Two target helices present a greasy strip with a basic border, and a binder here has to satisfy both. The target is a histidine kinase from Bacteroidota, or possibly one domain of it; histidine kinases are signalling proteins that bacteria use to respond to their surroundings. At the chosen site, Ile23, Ile27 and Leu30 offer hydrophobic surface, with Pro22 and the loop residue Pro120 at its edges. Arg26 and Lys33 bring positive charge to the same face, and Asn24 and Ser31 add polar groups. A side chain that suits the oily strip may be wrong a short distance away, where a basic residue waits.

Everything told here, structures and outcomes alike, was computed; nothing was measured at the bench.

Target sequence: MMREGLNSVPEGFKILLAEDNPINQRIAVLSLKRLGASCDIAGNGNEALIKYIENRYNLIFMDMQMPVLDGVGAAIEIREFEKNNRIEKPVWIVAVTANSFSNDREECFEAGMNDFINKPFSEFDLKRVIEKCLHSNS

The binder was a minibinder of 78 residues, and it met the target mostly through its first helix. In the starting model, the binder's Glu9 and Asp13 formed salt bridges with target Lys33, and its Asp16 formed one with target Arg26. Met17, Gln20, Leu21, Ile23 and Leu24 of the binder covered the hydrophobic strip. From helix 2, Lys47 and Ile51 reached the end of the site near target Ile23. Each trial below started from the working design, meaning the best one found up to that point.

Starting design: QSPLEAAEERAADAMDMKAQLTILKIESVIREKGASKANIERFRKIKAELIADGGKADYATYKRIYDLLMEVLRAVQQ

Trial 1 made the substitution L24Q, in helix 1. Predicted affinity fell steeply, and the working design stayed as it was. Leu24 had been nestled against target Ile23, Ile27 and Pro120. With Gln24 in its place, the modelling no longer settled on a trustworthy placement for the binder, so no new contacts can be read. A likely reason is polarity: Gln carries an amide into a spot lined by hydrophobic side chains.

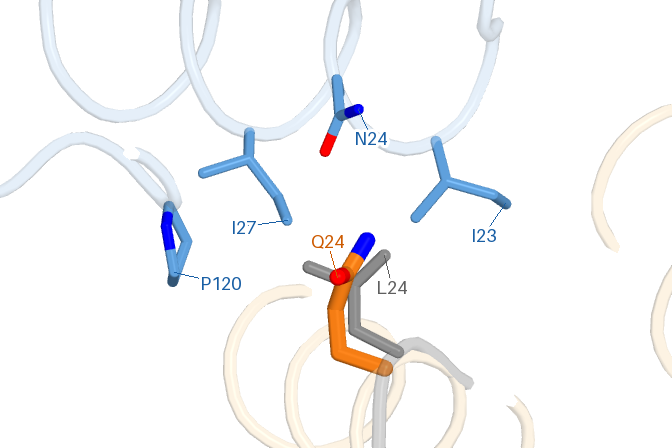
L24Q laid onto the earlier design's pose, with the old side chain in gray, the new one in orange and target residues Ile23, Asn24, Ile27 and Pro120 in blue. Dashes in these pictures mark polar contacts in a single prediction; only those that persist from model to model count as bonds in the text.

Trial 2 turned to helix 2 with the substitution I51E. Predicted affinity fell, though less drastically than in trial 1, and the change was not kept. Ile51 had rested against target Pro22 and Ile23; Glu51 kept only a slight touch on Pro22. The model also placed the binder's Arg10 near target Arg34, two like charges close together. The simplest inference is that a charged carboxylate was a poor replacement for a hydrophobic side chain beside Pro22 and Ile23.

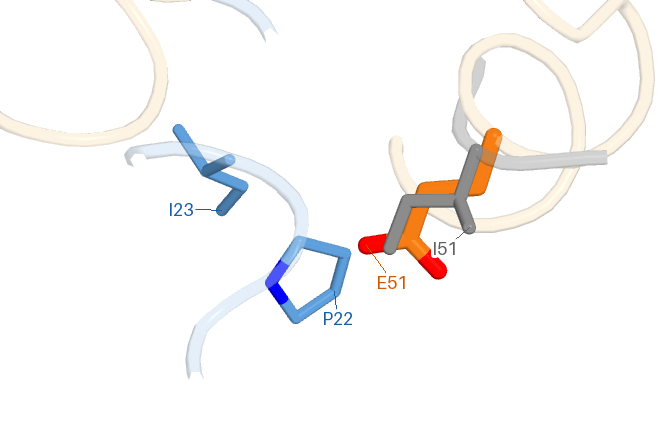
I51E beside target residues Pro22 and Ile23.

Trial 3 tested D13V, in helix 1. The predicted affinity dropped heavily, so Asp13 was retained. In the working design Asp13 had formed a salt bridge with target Lys33 while also lying against Leu30 and Lys33. The Val13 variant gave no reliable bound arrangement. Val could in principle still touch Leu30, but it has no charge to offer Lys33, and that loss probably contributed.

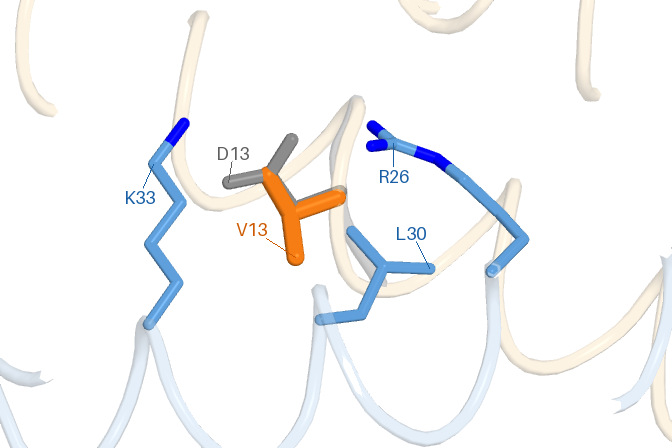
D13V laid onto the earlier design's pose, near target residues Arg26, Leu30 and Lys33.

Trial 4 returned to position 24, this time with L24F. Again predicted affinity collapsed, and Leu24 stayed. The substitution kept the side chain hydrophobic, yet the model could not place the variant with any assurance against Ile23, Ile27 and Pro120 of the target. Since polarity cannot be blamed here, size is the better guess: the Phe ring is bulkier than Leu and may not have fitted the same space.

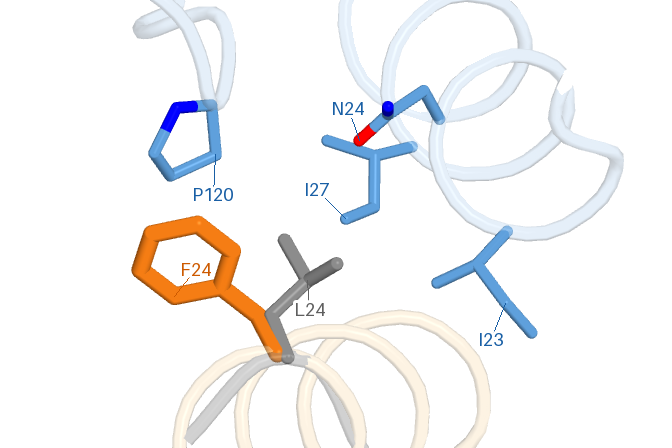
L24F laid onto the earlier design's pose, with target residues Ile23, Asn24, Ile27 and Pro120.

Trial 5 carried the substitution M17V, in helix 1. Predicted affinity fell by a large margin, and the working design was unchanged. Met17 had spanned target Ile27, Leu30 and Ser31. No dependable pose emerged for Val17. Both residues are hydrophobic, but Val is much shorter, so it probably could not cover the same stretch of surface.

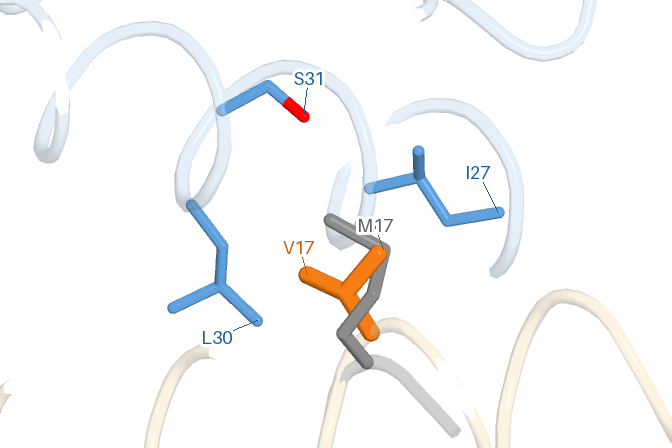
M17V near target residues Ile27, Leu30 and Ser31.

Trial 6 made L50I, in helix 2. Predicted affinity rose, and Ile50 was carried forward into the working design. The contacts do not explain this gain. Neither Leu50 nor Ile50 made a steady contact with the target, and two contacts elsewhere even disappeared from the model: the binder's Gln20 with target Ile23, and its Leu21 with target Ile27. An effect within the binder itself is possible, but nothing in the interface shows it.

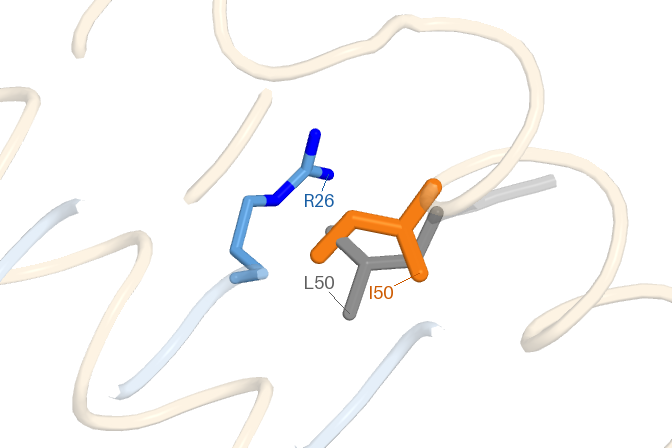
L50I, with target residue Arg26 shown for reference.

Trial 7 repeated L24Q, now in the design carrying Ile50. Predicted affinity fell far below that of the working design once more, and Leu24 was kept. This time the model did offer a pose to inspect. Gln24 still lay against target Ile23 and Ile27 and gained a hydrogen bond to Asn24, but its contact with Pro120 was gone, as was that of the binder's Leu21 with the same proline. One new hydrogen bond evidently did not compensate in the prediction, which fits the idea that this spot favors a hydrophobic side chain.

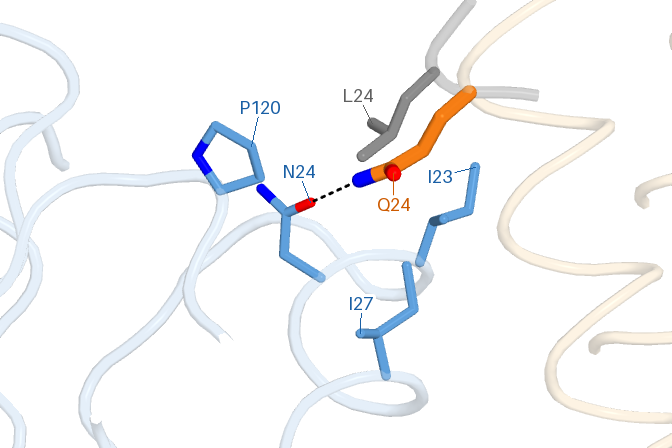
L24Q in the design carrying Ile50, with target residues Ile23, Asn24, Ile27 and Pro120.

Trial 8 introduced Q20E, in helix 1. Predicted affinity went down sharply, and Gln20 remained. It had been lying against target Arg26 and Ile27, whereas the Glu20 variant had no pose that could be relied on. A negative charge near Arg26 might have looked attractive on paper. The same charge would also sit close to hydrophobic Ile27, however, and that may have cost more than the arginine could repay.

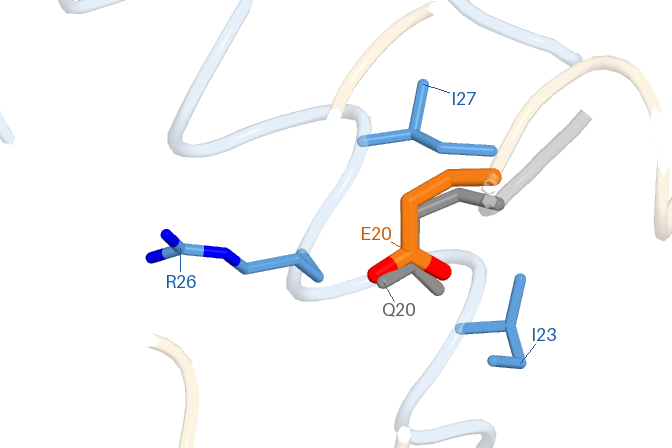
Q20E near target residues Ile23, Arg26 and Ile27.

Trial 9 made the substitution D16E, in helix 1. Predicted affinity rose, and Glu16 joined Ile50 in the working design. The direct contacts looked the same before and after: a salt bridge with target Arg26 and packing against Leu30. Around them, the binder's Gln20 regained Ile23 and its Leu21 regained Ile27, while Lys47 lost its contact with Ile23. Glu has the same charge as Asp on a longer side chain, which may suit the reach to Arg26 better, though the contacts alone do not prove it.

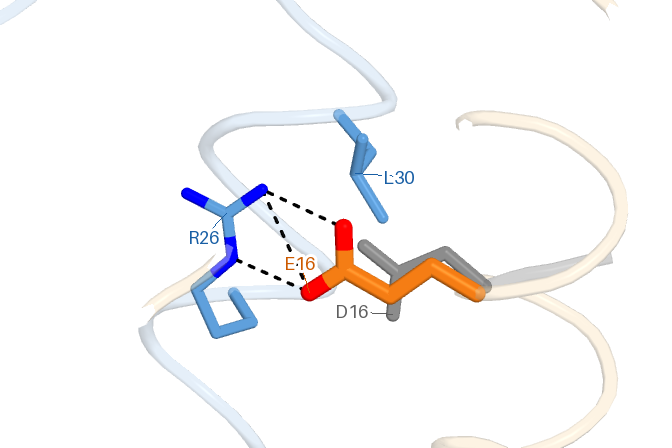
D16E beside target residues Arg26 and Leu30.

Trial 10 tried E9M, near the start of helix 1. The result was a large fall in predicted affinity, and Glu9 was kept. Its salt bridge with target Lys33 was replaced by no more than a glancing contact from Met9. Losing one ion pair is a real change, but it seems a thin explanation for so large a drop, and the contacts supply no other.

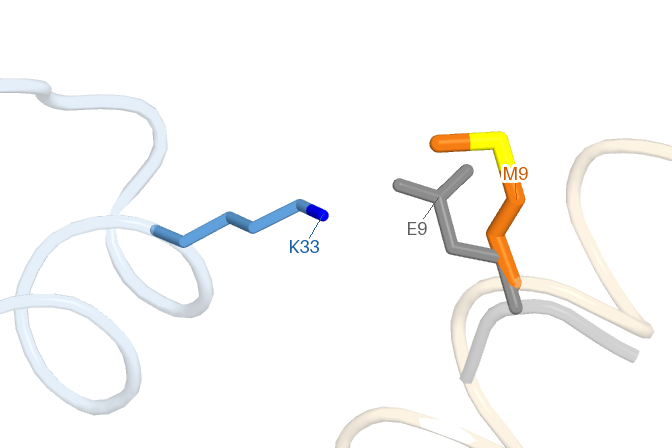
E9M near target residue Lys33.

Trial 11 brought Q20L, in helix 1. Predicted affinity rose, and Leu20 was carried forward with Glu16 and Ile50. Leu20 touched the same three target residues as Gln20 had: Ile23, Arg26 and Ile27. The only listed loss was the contact between the binder's Leu21 and target Ile27. With the neighbors unchanged, the likely gain was in character, since a hydrophobic side chain matches the two isoleucines better than an amide does.

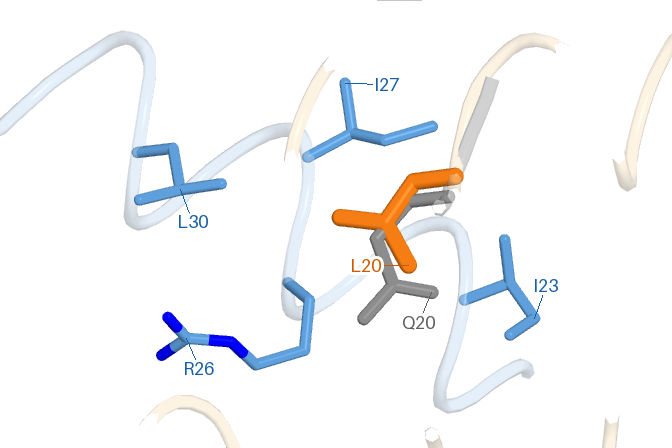
Q20L among target residues Ile23, Arg26, Ile27 and Leu30.

Trial 12 came back to position 9 with E9Q. Predicted affinity hardly moved, and the working design kept Glu9. Gln9 gave up the salt bridge and only grazed Lys33, and the binder's Leu24 lost its contact with Pro120. That the prediction held steady suggests the ion pair at position 9 contributed little, so its loss alone does not account for the failure of Met9.

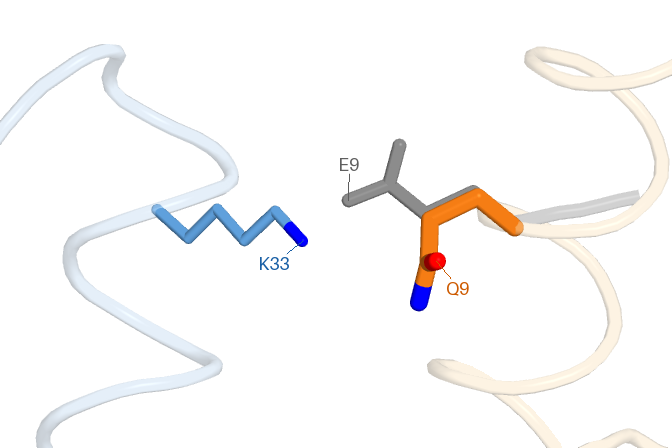
E9Q near target residue Lys33.

Trial 13 put E16R into helix 1. Predicted affinity plunged, and Glu16 was retained. Glu16 had paired with target Arg26 and lain against Leu30; for Arg16 the modelling found no convincing bound pose. Here the charge offers a plain inference: arginine facing arginine should repel where glutamate had attracted.

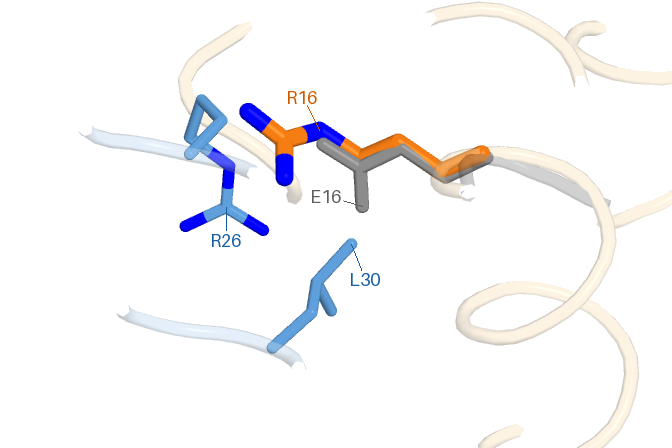
E16R laid onto the earlier design's pose, near target residues Arg26 and Leu30.

Trial 14 tested E16Y at the same position. Predicted affinity fell, by less than with Arg16, and Glu16 stayed in place. Tyr16 still packed against both Arg26 and Leu30, but the salt bridge was gone. Elsewhere, the backbone of the binder's Ile51 gained a hydrogen bond to Arg26. Contact without a negative charge was apparently not enough here.

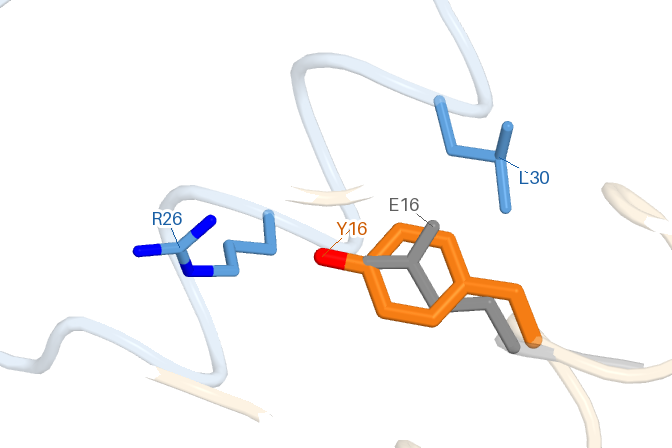
E16Y beside target residues Arg26 and Leu30.

Trial 15 made the substitution E9G. Predicted affinity stayed about level, and Glu9 was kept. Gly9, with no side chain to extend, made no steady contact with the target, and the salt bridge to Lys33 vanished. Together with Gln9, this points to a position that bears little of the predicted binding, while leaving the poor result for Met9 unexplained.

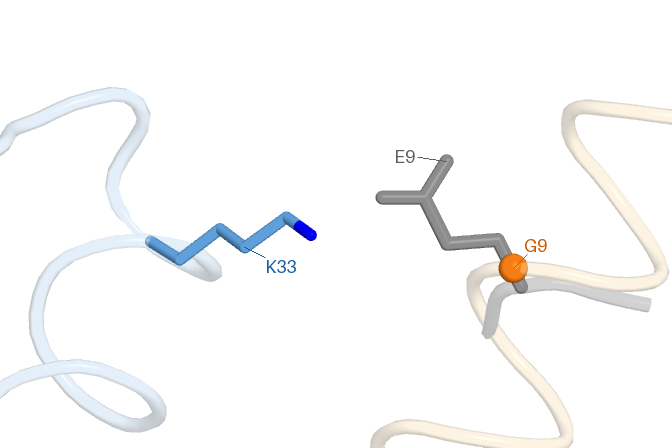
E9G near target residue Lys33.

Trial 16 moved to helix 2 with K47L. There was almost no change in predicted affinity, and Lys47 remained. Both side chains packed against target Ile23. Lysine has a long hydrocarbon stretch before its charge, so it may already have given that isoleucine much of what Leu could.

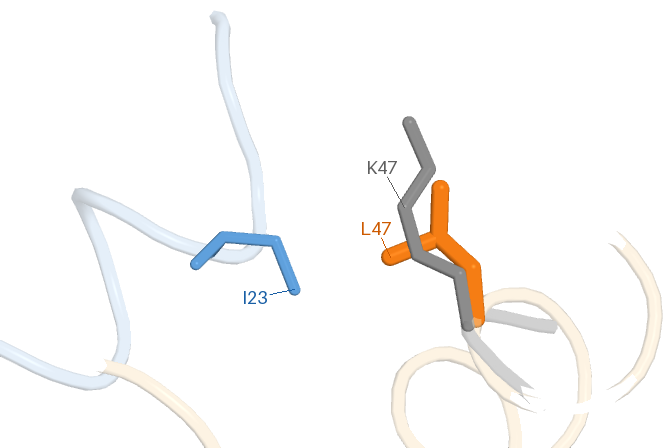
K47L against target residue Ile23.

Trial 17 made I23V, in helix 1. Predicted affinity was essentially unaltered, and the binder's Ile23 was kept. Val23 still lay against the target's own Ile23, although the binder's Leu24 lost its contact with Pro120. The two side chains are similar in size and equally hydrophobic, which fits so small an effect.

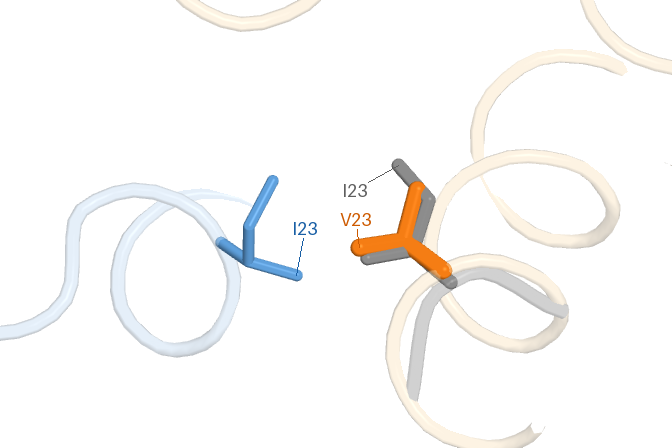
I23V in the binder, facing target residue Ile23.

The best design overall was therefore the one that emerged from trial 11, carrying L50I + D16E + Q20L. Its predicted affinity was far higher than that of the starting design, and the model was confident of its interface.

Final design: QSPLEAAEERAADAMEMKALLTILKIESVIREKGASKANIERFRKIKAEIIADGGKADYATYKRIYDLLMEVLRAVQQ

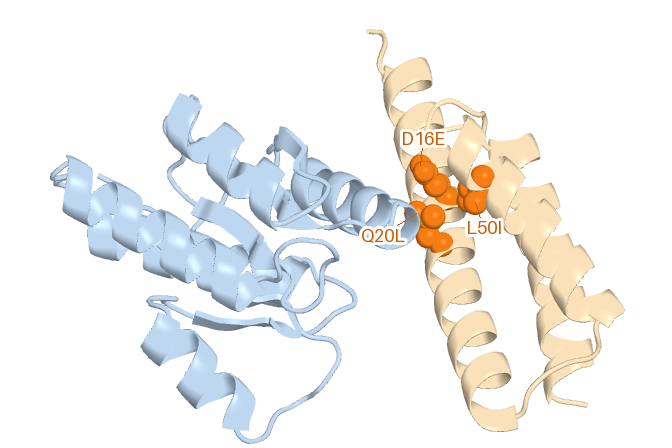
The whole final complex, with the target in pale blue, the binder in pale orange and the side chains that differ from the start as orange spheres.

What this target wants, according to the predictions, is a hydrophobic ridge flanked by negative charge. The center of the ridge is Leu24, set against target Ile23, Ile27 and Pro120; both the polar Gln and the bulkier Phe fared far worse there. Position 20 favored Leu over Gln, and Glu was strongly disfavored. Met17 is best left long, as far as its single substitution shows, and Ile51 best left hydrophobic beside Pro22 and Ile23. At position 16, opposite Arg26, the predictions favored Glu over Asp, while Tyr and especially Arg did worse. Asp13, which pairs with Lys33, did not tolerate Val.

Other positions allow more freedom. Glu9 could become Gln or Gly at little predicted cost, but Met is best avoided there for reasons the contacts do not reveal. Lys47 and Leu were interchangeable at position 47, as were Ile and Val at position 23. The benefit of Ile50 is worth keeping without a firm explanation, a reminder that a residue away from the interface can still shift a prediction.